# Mutating a minibinder against a Uma2 family endonuclease

The target was a Uma2 family endonuclease from Acidobacteriota, or possibly one domain of it.

Target sequence: MATEVLTNYSEITSQLPAGSDIFLRGQTWEDYEEIIESVGEASGLRISFDGRNVKIMTLSTKHEKYVRFIEMIITTLSLKIRKRILHFGSATMKSSRQERGSEPDCCFYVQNAELVADKDTIDFSRDVPPDIVVEIDIHHSSTEKFEIYSKLRVPEFWLYDGERLRIYRFESETYVAVKKSVALPILSDDVLTDFLNRLQNSDQFEILLKFENWLDSQN

Starting binder, 69 residues: GGPVSFNYNIHDPKERKEKIEELIEVLTEYKKEFKEALRNAPGGDKARRQYLLSKISKTSRAINLLKKL

The site lay near the target's N-terminus and comprised a helical stretch (V5 to Q15), a loop (L16 to A18), a strand (G19 to R25) and the residues just beyond it. The binder paired its own strand with the target's and set two helices alongside. All structures, and every gain, loss or tie in binding, were computed rather than measured. Each variant was built on and compared with the baseline, the best design up to that point.

Variant 1. F6->I changed a binder strand residue that made backbone hydrogen bonds with target D21 and F23 and packed against target I22. Binding rose, per the model, and this became the baseline. I6 kept the backbone bonds and lost the I22 contact, while binder V4 gained target L16 and binder Y8 gained target Y9. A smaller, β-branched side chain may have let the strand settle more closely.

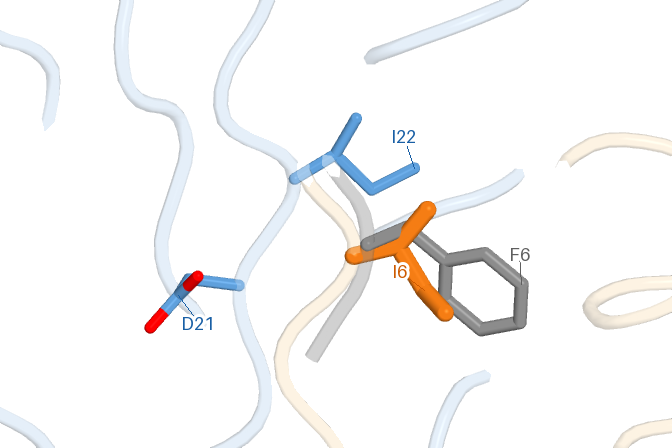
F6->I near target D21 and I22, with the old side chain gray, the new one orange and target residues blue. Each close-up shows one of several predicted models, with close polar atoms joined by dashes; a bond that most other predictions lack is treated as absent in the text.

Variant 2. V4->Q replaced a strand valine that packed against target L16 and hydrogen-bonded through its backbone to target S20 and D21. Predicted binding was far weaker than the baseline's. No reliable pose emerged, though a long, polar side chain plausibly fitted poorly beside L16.

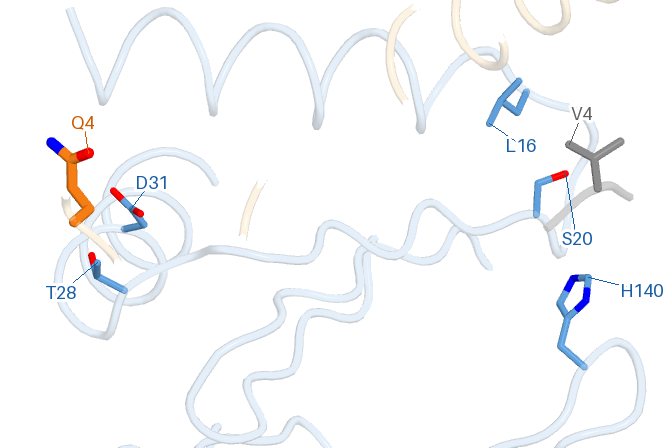
V4->Q overlaid on the earlier pose, with target L16, S20 and H140.

Variant 3. G1->M and H11->R altered two binder loops. G1 had grazed target P17, and H11 had rested on target G26 and hydrogen-bonded to its backbone. The pair was expected to strengthen the complex and was carried forward. M1 packed against P17, while R11 kept the hydrogen bond and added a salt bridge to target D31. Either the nonpolar contact or the charge pair could have helped.

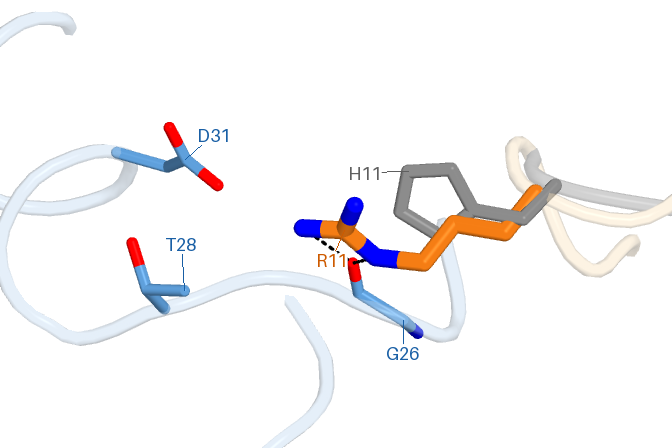
H11->R with target G26, T28 and D31.

Variant 4. Y30->I and A62->T changed one residue in each binder helix. Y30 had covered target L16 and P17, and A62 had sat against target I12 and Q15. Association was strongly disfavored in the model. I30 only brushed the target, T62 hydrogen-bonded to Q15, and binder L23 and L27 both lost L16. Poorer nonpolar coverage was a likely cause, though the two mutations could not be separated.

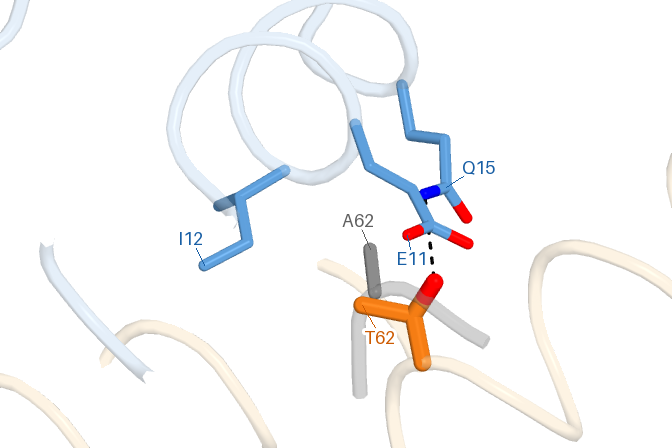
A62->T with target E11, I12 and Q15.

Variant 5. I10->P changed a loop residue that packed against target L24 and made a backbone hydrogen bond with target R25. Modelled binding held steady, and the baseline stayed. Proline, which has no backbone NH, lost the bond but kept the L24 contact. Its rigidity may have offset the loss.

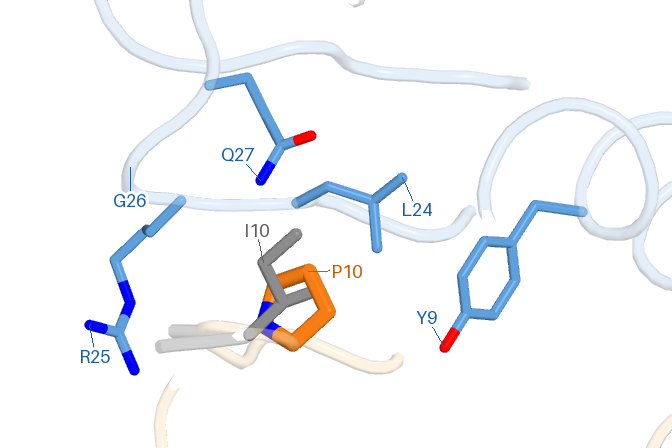
I10->P with target L24, R25 and G26.

Variant 6. G2->K added a charge at a loop position that only skimmed target P17. The predicted binding was about unchanged, and the mutation was not kept. K2 was equally peripheral. The salt bridge from binder R11 to target D31 disappeared, suggesting that it was not essential.

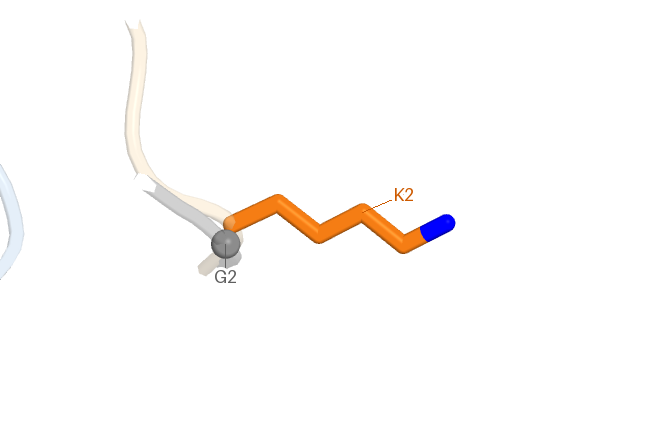
G2->K, with no target residue near enough to draw.

Variant 7. L66->A shortened a second-helix residue that packed against target I12. This was expected to leave the complex about as stable, so L66 stayed. A66 hardly reached I12, but binder L23 and L69 moved into contact with it and probably compensated.

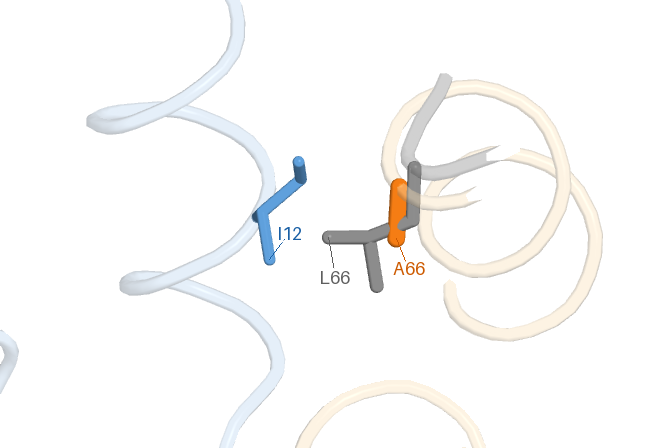
L66->A with target I12.

Variant 8. N7->Y replaced a strand residue that lay against target F23 and hydrogen-bonded to target R25. The model strongly favored the baseline. Y7 packed against both but made no hydrogen bond to R25, and binder I10 lost its backbone bond there too. The bulky ring seemed to disturb the polar contacts at this end of the strand.

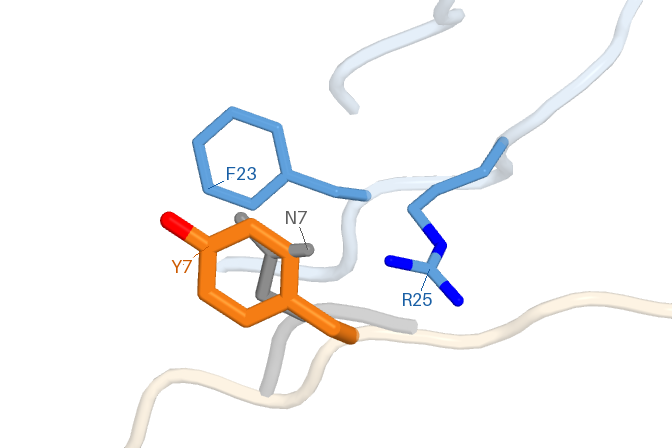
N7->Y with target F23 and R25.

Variant 9. L65->F enlarged a second-helix residue that nestled among target N8, E11 and I12. Binding dropped, per the model. F65 kept N8 and I12 but lost E11, as did binder R61, salt bridge included. The rigid ring probably fitted the target helix less well than leucine.

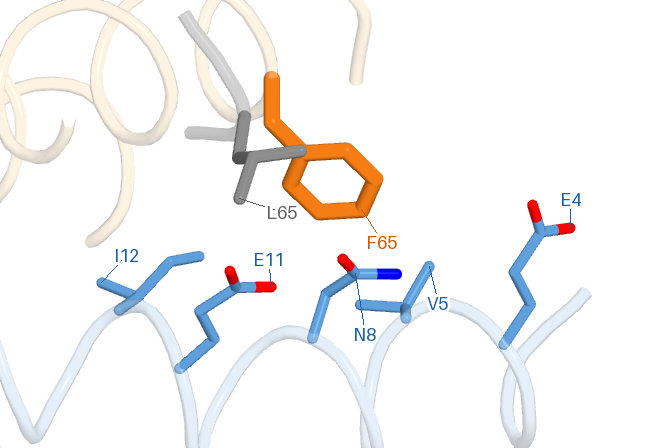
L65->F with target N8, E11 and I12.

Variant 10. L27->F and K55->L changed both helices. L27 had packed against target Q15 and L16, and K55 had hydrogen-bonded to Q15. Predicted binding was much weaker, and the model found no dependable placement. Crowding by the ring, loss of the hydrogen bond, or both could have been responsible.

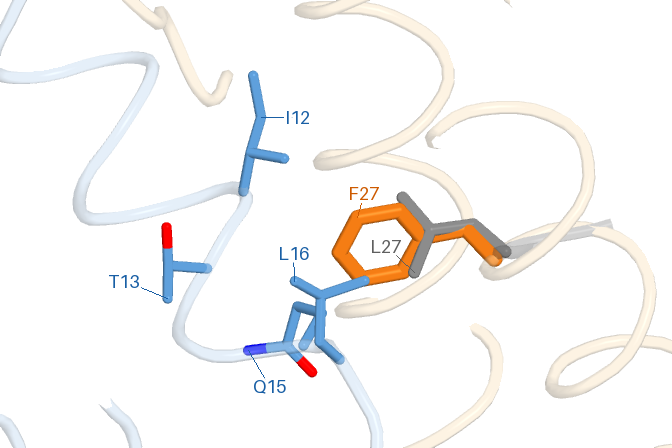
L27->F superimposed on the earlier pose, with target I12, Q15 and L16.

Variant 11. Y30->W swapped the first-helix ring that spanned target L16 and P17. It was expected to weaken the complex greatly. W30 retained only P17. Since I30 had also lost its hold on L16, tyrosine's particular shape seemed to matter more than nonpolar bulk.

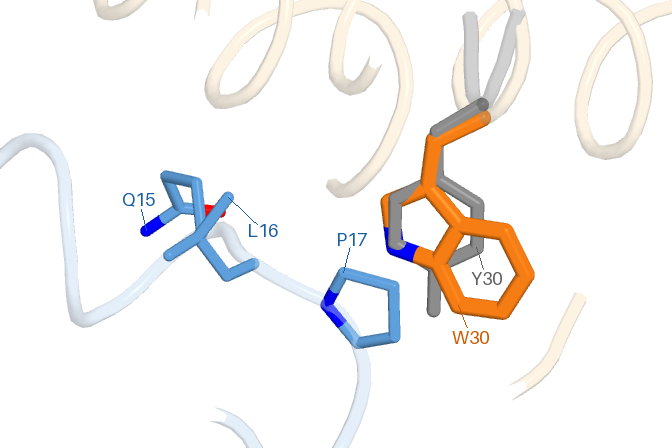
Y30->W with target Q15, L16 and P17.

Variant 12. N9->D and K55->R changed a strand residue resting on target R25 and the helix lysine that hydrogen-bonded to target Q15. Computed association was on par with the baseline, and neither was kept. D9 still lay against R25 without forming a salt bridge, and R55 scarcely touched Q15. The K55 bond looked dispensable, unless D9 masked its loss.

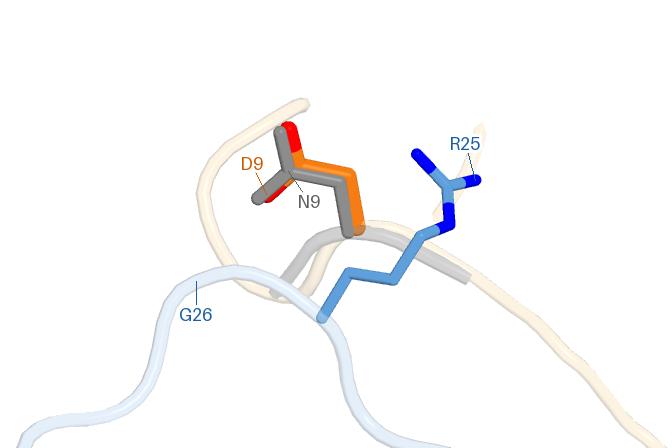
N9->D with target R25 and G26.

Variant 13. Y8->L and L66->Q were made together. In the strand, Y8 had packed against target Y9 and L24, hydrogen-bonded to Y9 and paired its backbone with target F23 and R25. L66 had touched target I12. Modelled binding fell sharply, leaving no trustworthy pose. Losing the well-connected tyrosine was the likelier cause, as position 66 had tolerated alanine, although a polar glutamine beside I12 might also have hurt.

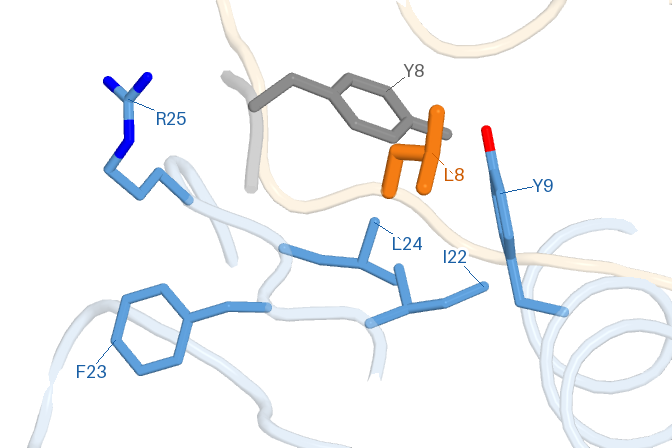
Y8->L overlaid on the earlier pose, with target Y9, F23, L24 and R25.

Variant 14. R61->T and L69->S shortened two residues toward the binder's C-terminus. R61 had formed a salt bridge with target E11, and L69 had packed against target V5 and Y9. The prediction was weaker binding than the baseline's. T61 barely reached E11, and S69 made no lasting contact. Either loss could have loosened the grip on the target helix.

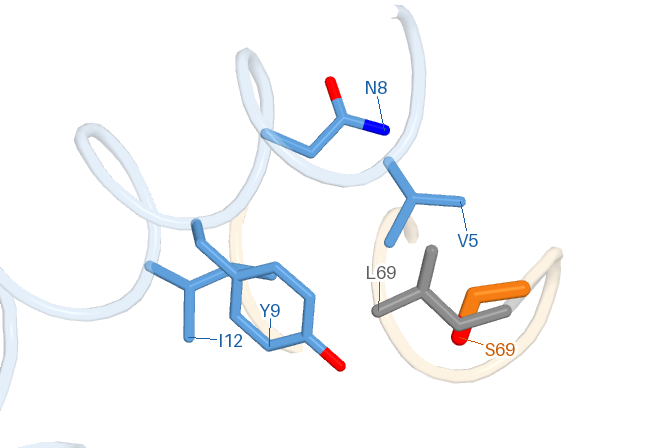
L69->S with target V5, N8, Y9 and I12.

Variant 15. I6->N and Y8->L both changed the strand. I6 had paired with the backbone of target D21 and F23, and Y8 with that of F23 and R25 while also engaging target Y9 and L24. The complex was expected to be far weaker, and its pose was unresolved. This again implicated Y8->L without isolating it, since asparagine is also a poor strand former.

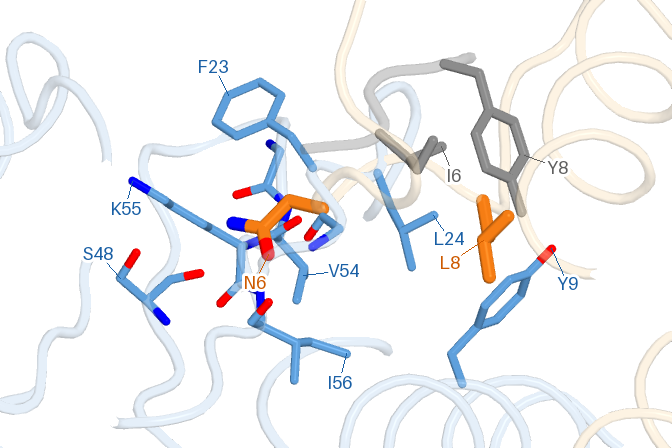
I6->N and Y8->L laid over the earlier pose, with target Y9, I22, F23 and L24.

Variant 16. V4->R put a charge in place of the valine that touched target L16 and bonded to target S20 and D21. Association was heavily disfavored in the model. The binder shifted, and R4 held no stable contact. Like glutamine, arginine was probably too long and polar for the original site.

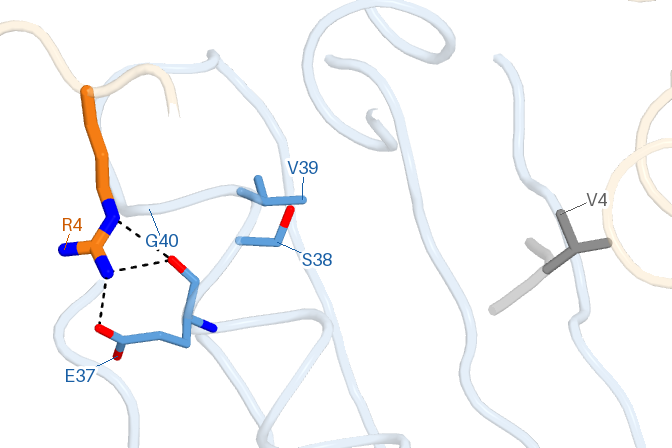
V4->R with the old binder laid onto the new pose, near target E37, S38, V39 and G40.

Variant 17. P3->T and S5->K changed a loop proline resting on target G19 and a strand serine hydrogen-bonded to target D21. Binding declined, per the model. T3 kept G19, and K5 gained a salt bridge to D21 and a hydrogen bond to the backbone of target H139. However, binder V4 and Y30 both lost target L16, which apparently outweighed the polar gains.

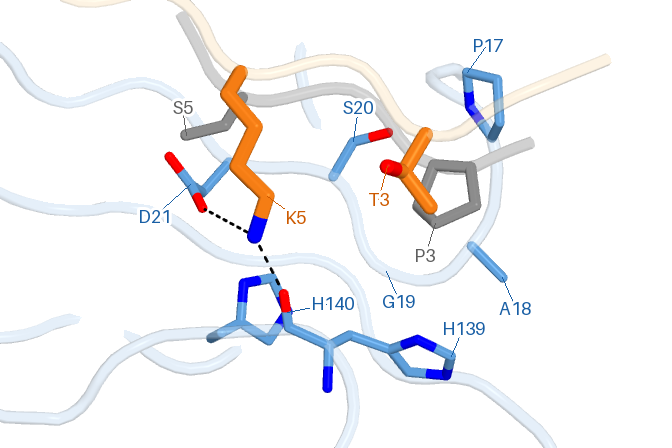
P3->T and S5->K with target G19, D21 and H139.

Variant 18. V4->L lengthened the valine beside target L16, S20 and D21 while keeping it nonpolar. Predicted binding was far weaker than the baseline's. L4 preserved the backbone bonds but lost the L16 packing. Taken with glutamine and arginine, this suggested that the position needed valine's compact, β-branched shape as well as its hydrophobicity.

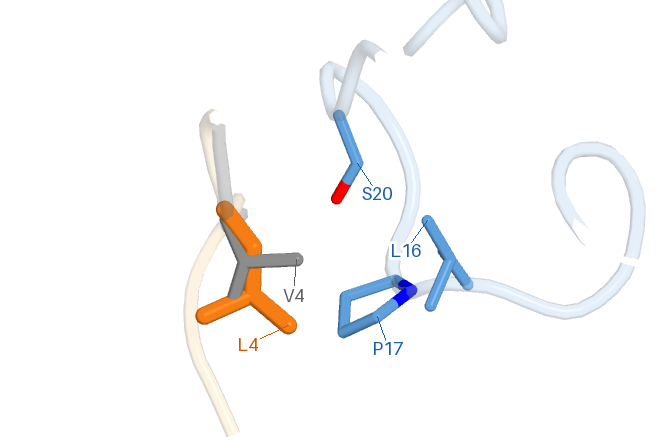
V4->L with target L16, P17 and S20.

The best design overall was variant 3, carrying G1->M, F6->I and H11->R. It was predicted to bind far better than the starting design, with a confidently modelled interface.

Final sequence: MGPVSINYNIRDPKERKEKIEELIEVLTEYKKEFKEALRNAPGGDKARRQYLLSKISKTSRAINLLKKL

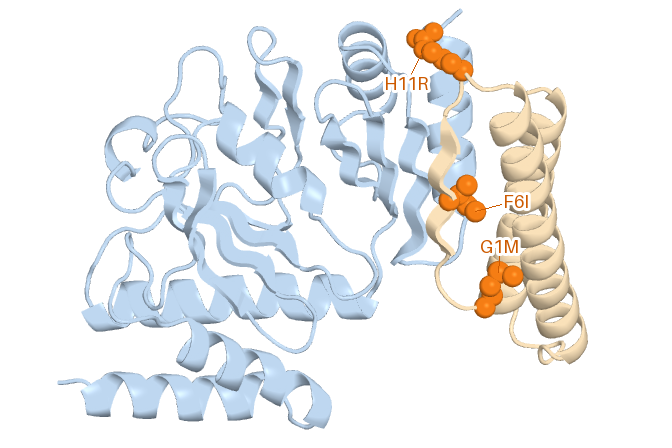
The final complex, with the target pale blue, the binder pale orange and the side chains that differ from the start as orange spheres.

For this target, the predictions favored a binder strand paired with target D21 to R25. It did best with compact valine at 4, isoleucine rather than phenylalanine at 6, small polar asparagine at 7 and, on less direct evidence, tyrosine at 8. They also favored nonpolar coverage of target L16 and P17 by binder V4, L23, L27 and Y30, since several weaker variants lost contact with L16. Against the target helix, they preferred leucine at 65, and R61 with L69 over shorter polar residues. M1 and R11 helped as a pair, while positions 2, 10 and 66, and 9 with 55, tolerated the changes tried in variants 5, 6, 7 and 12. The changes to avoid were longer side chains at 4, bigger rings or new aromatics at 7, 30 and 65, and polar contacts gained at the expense of packing on L16.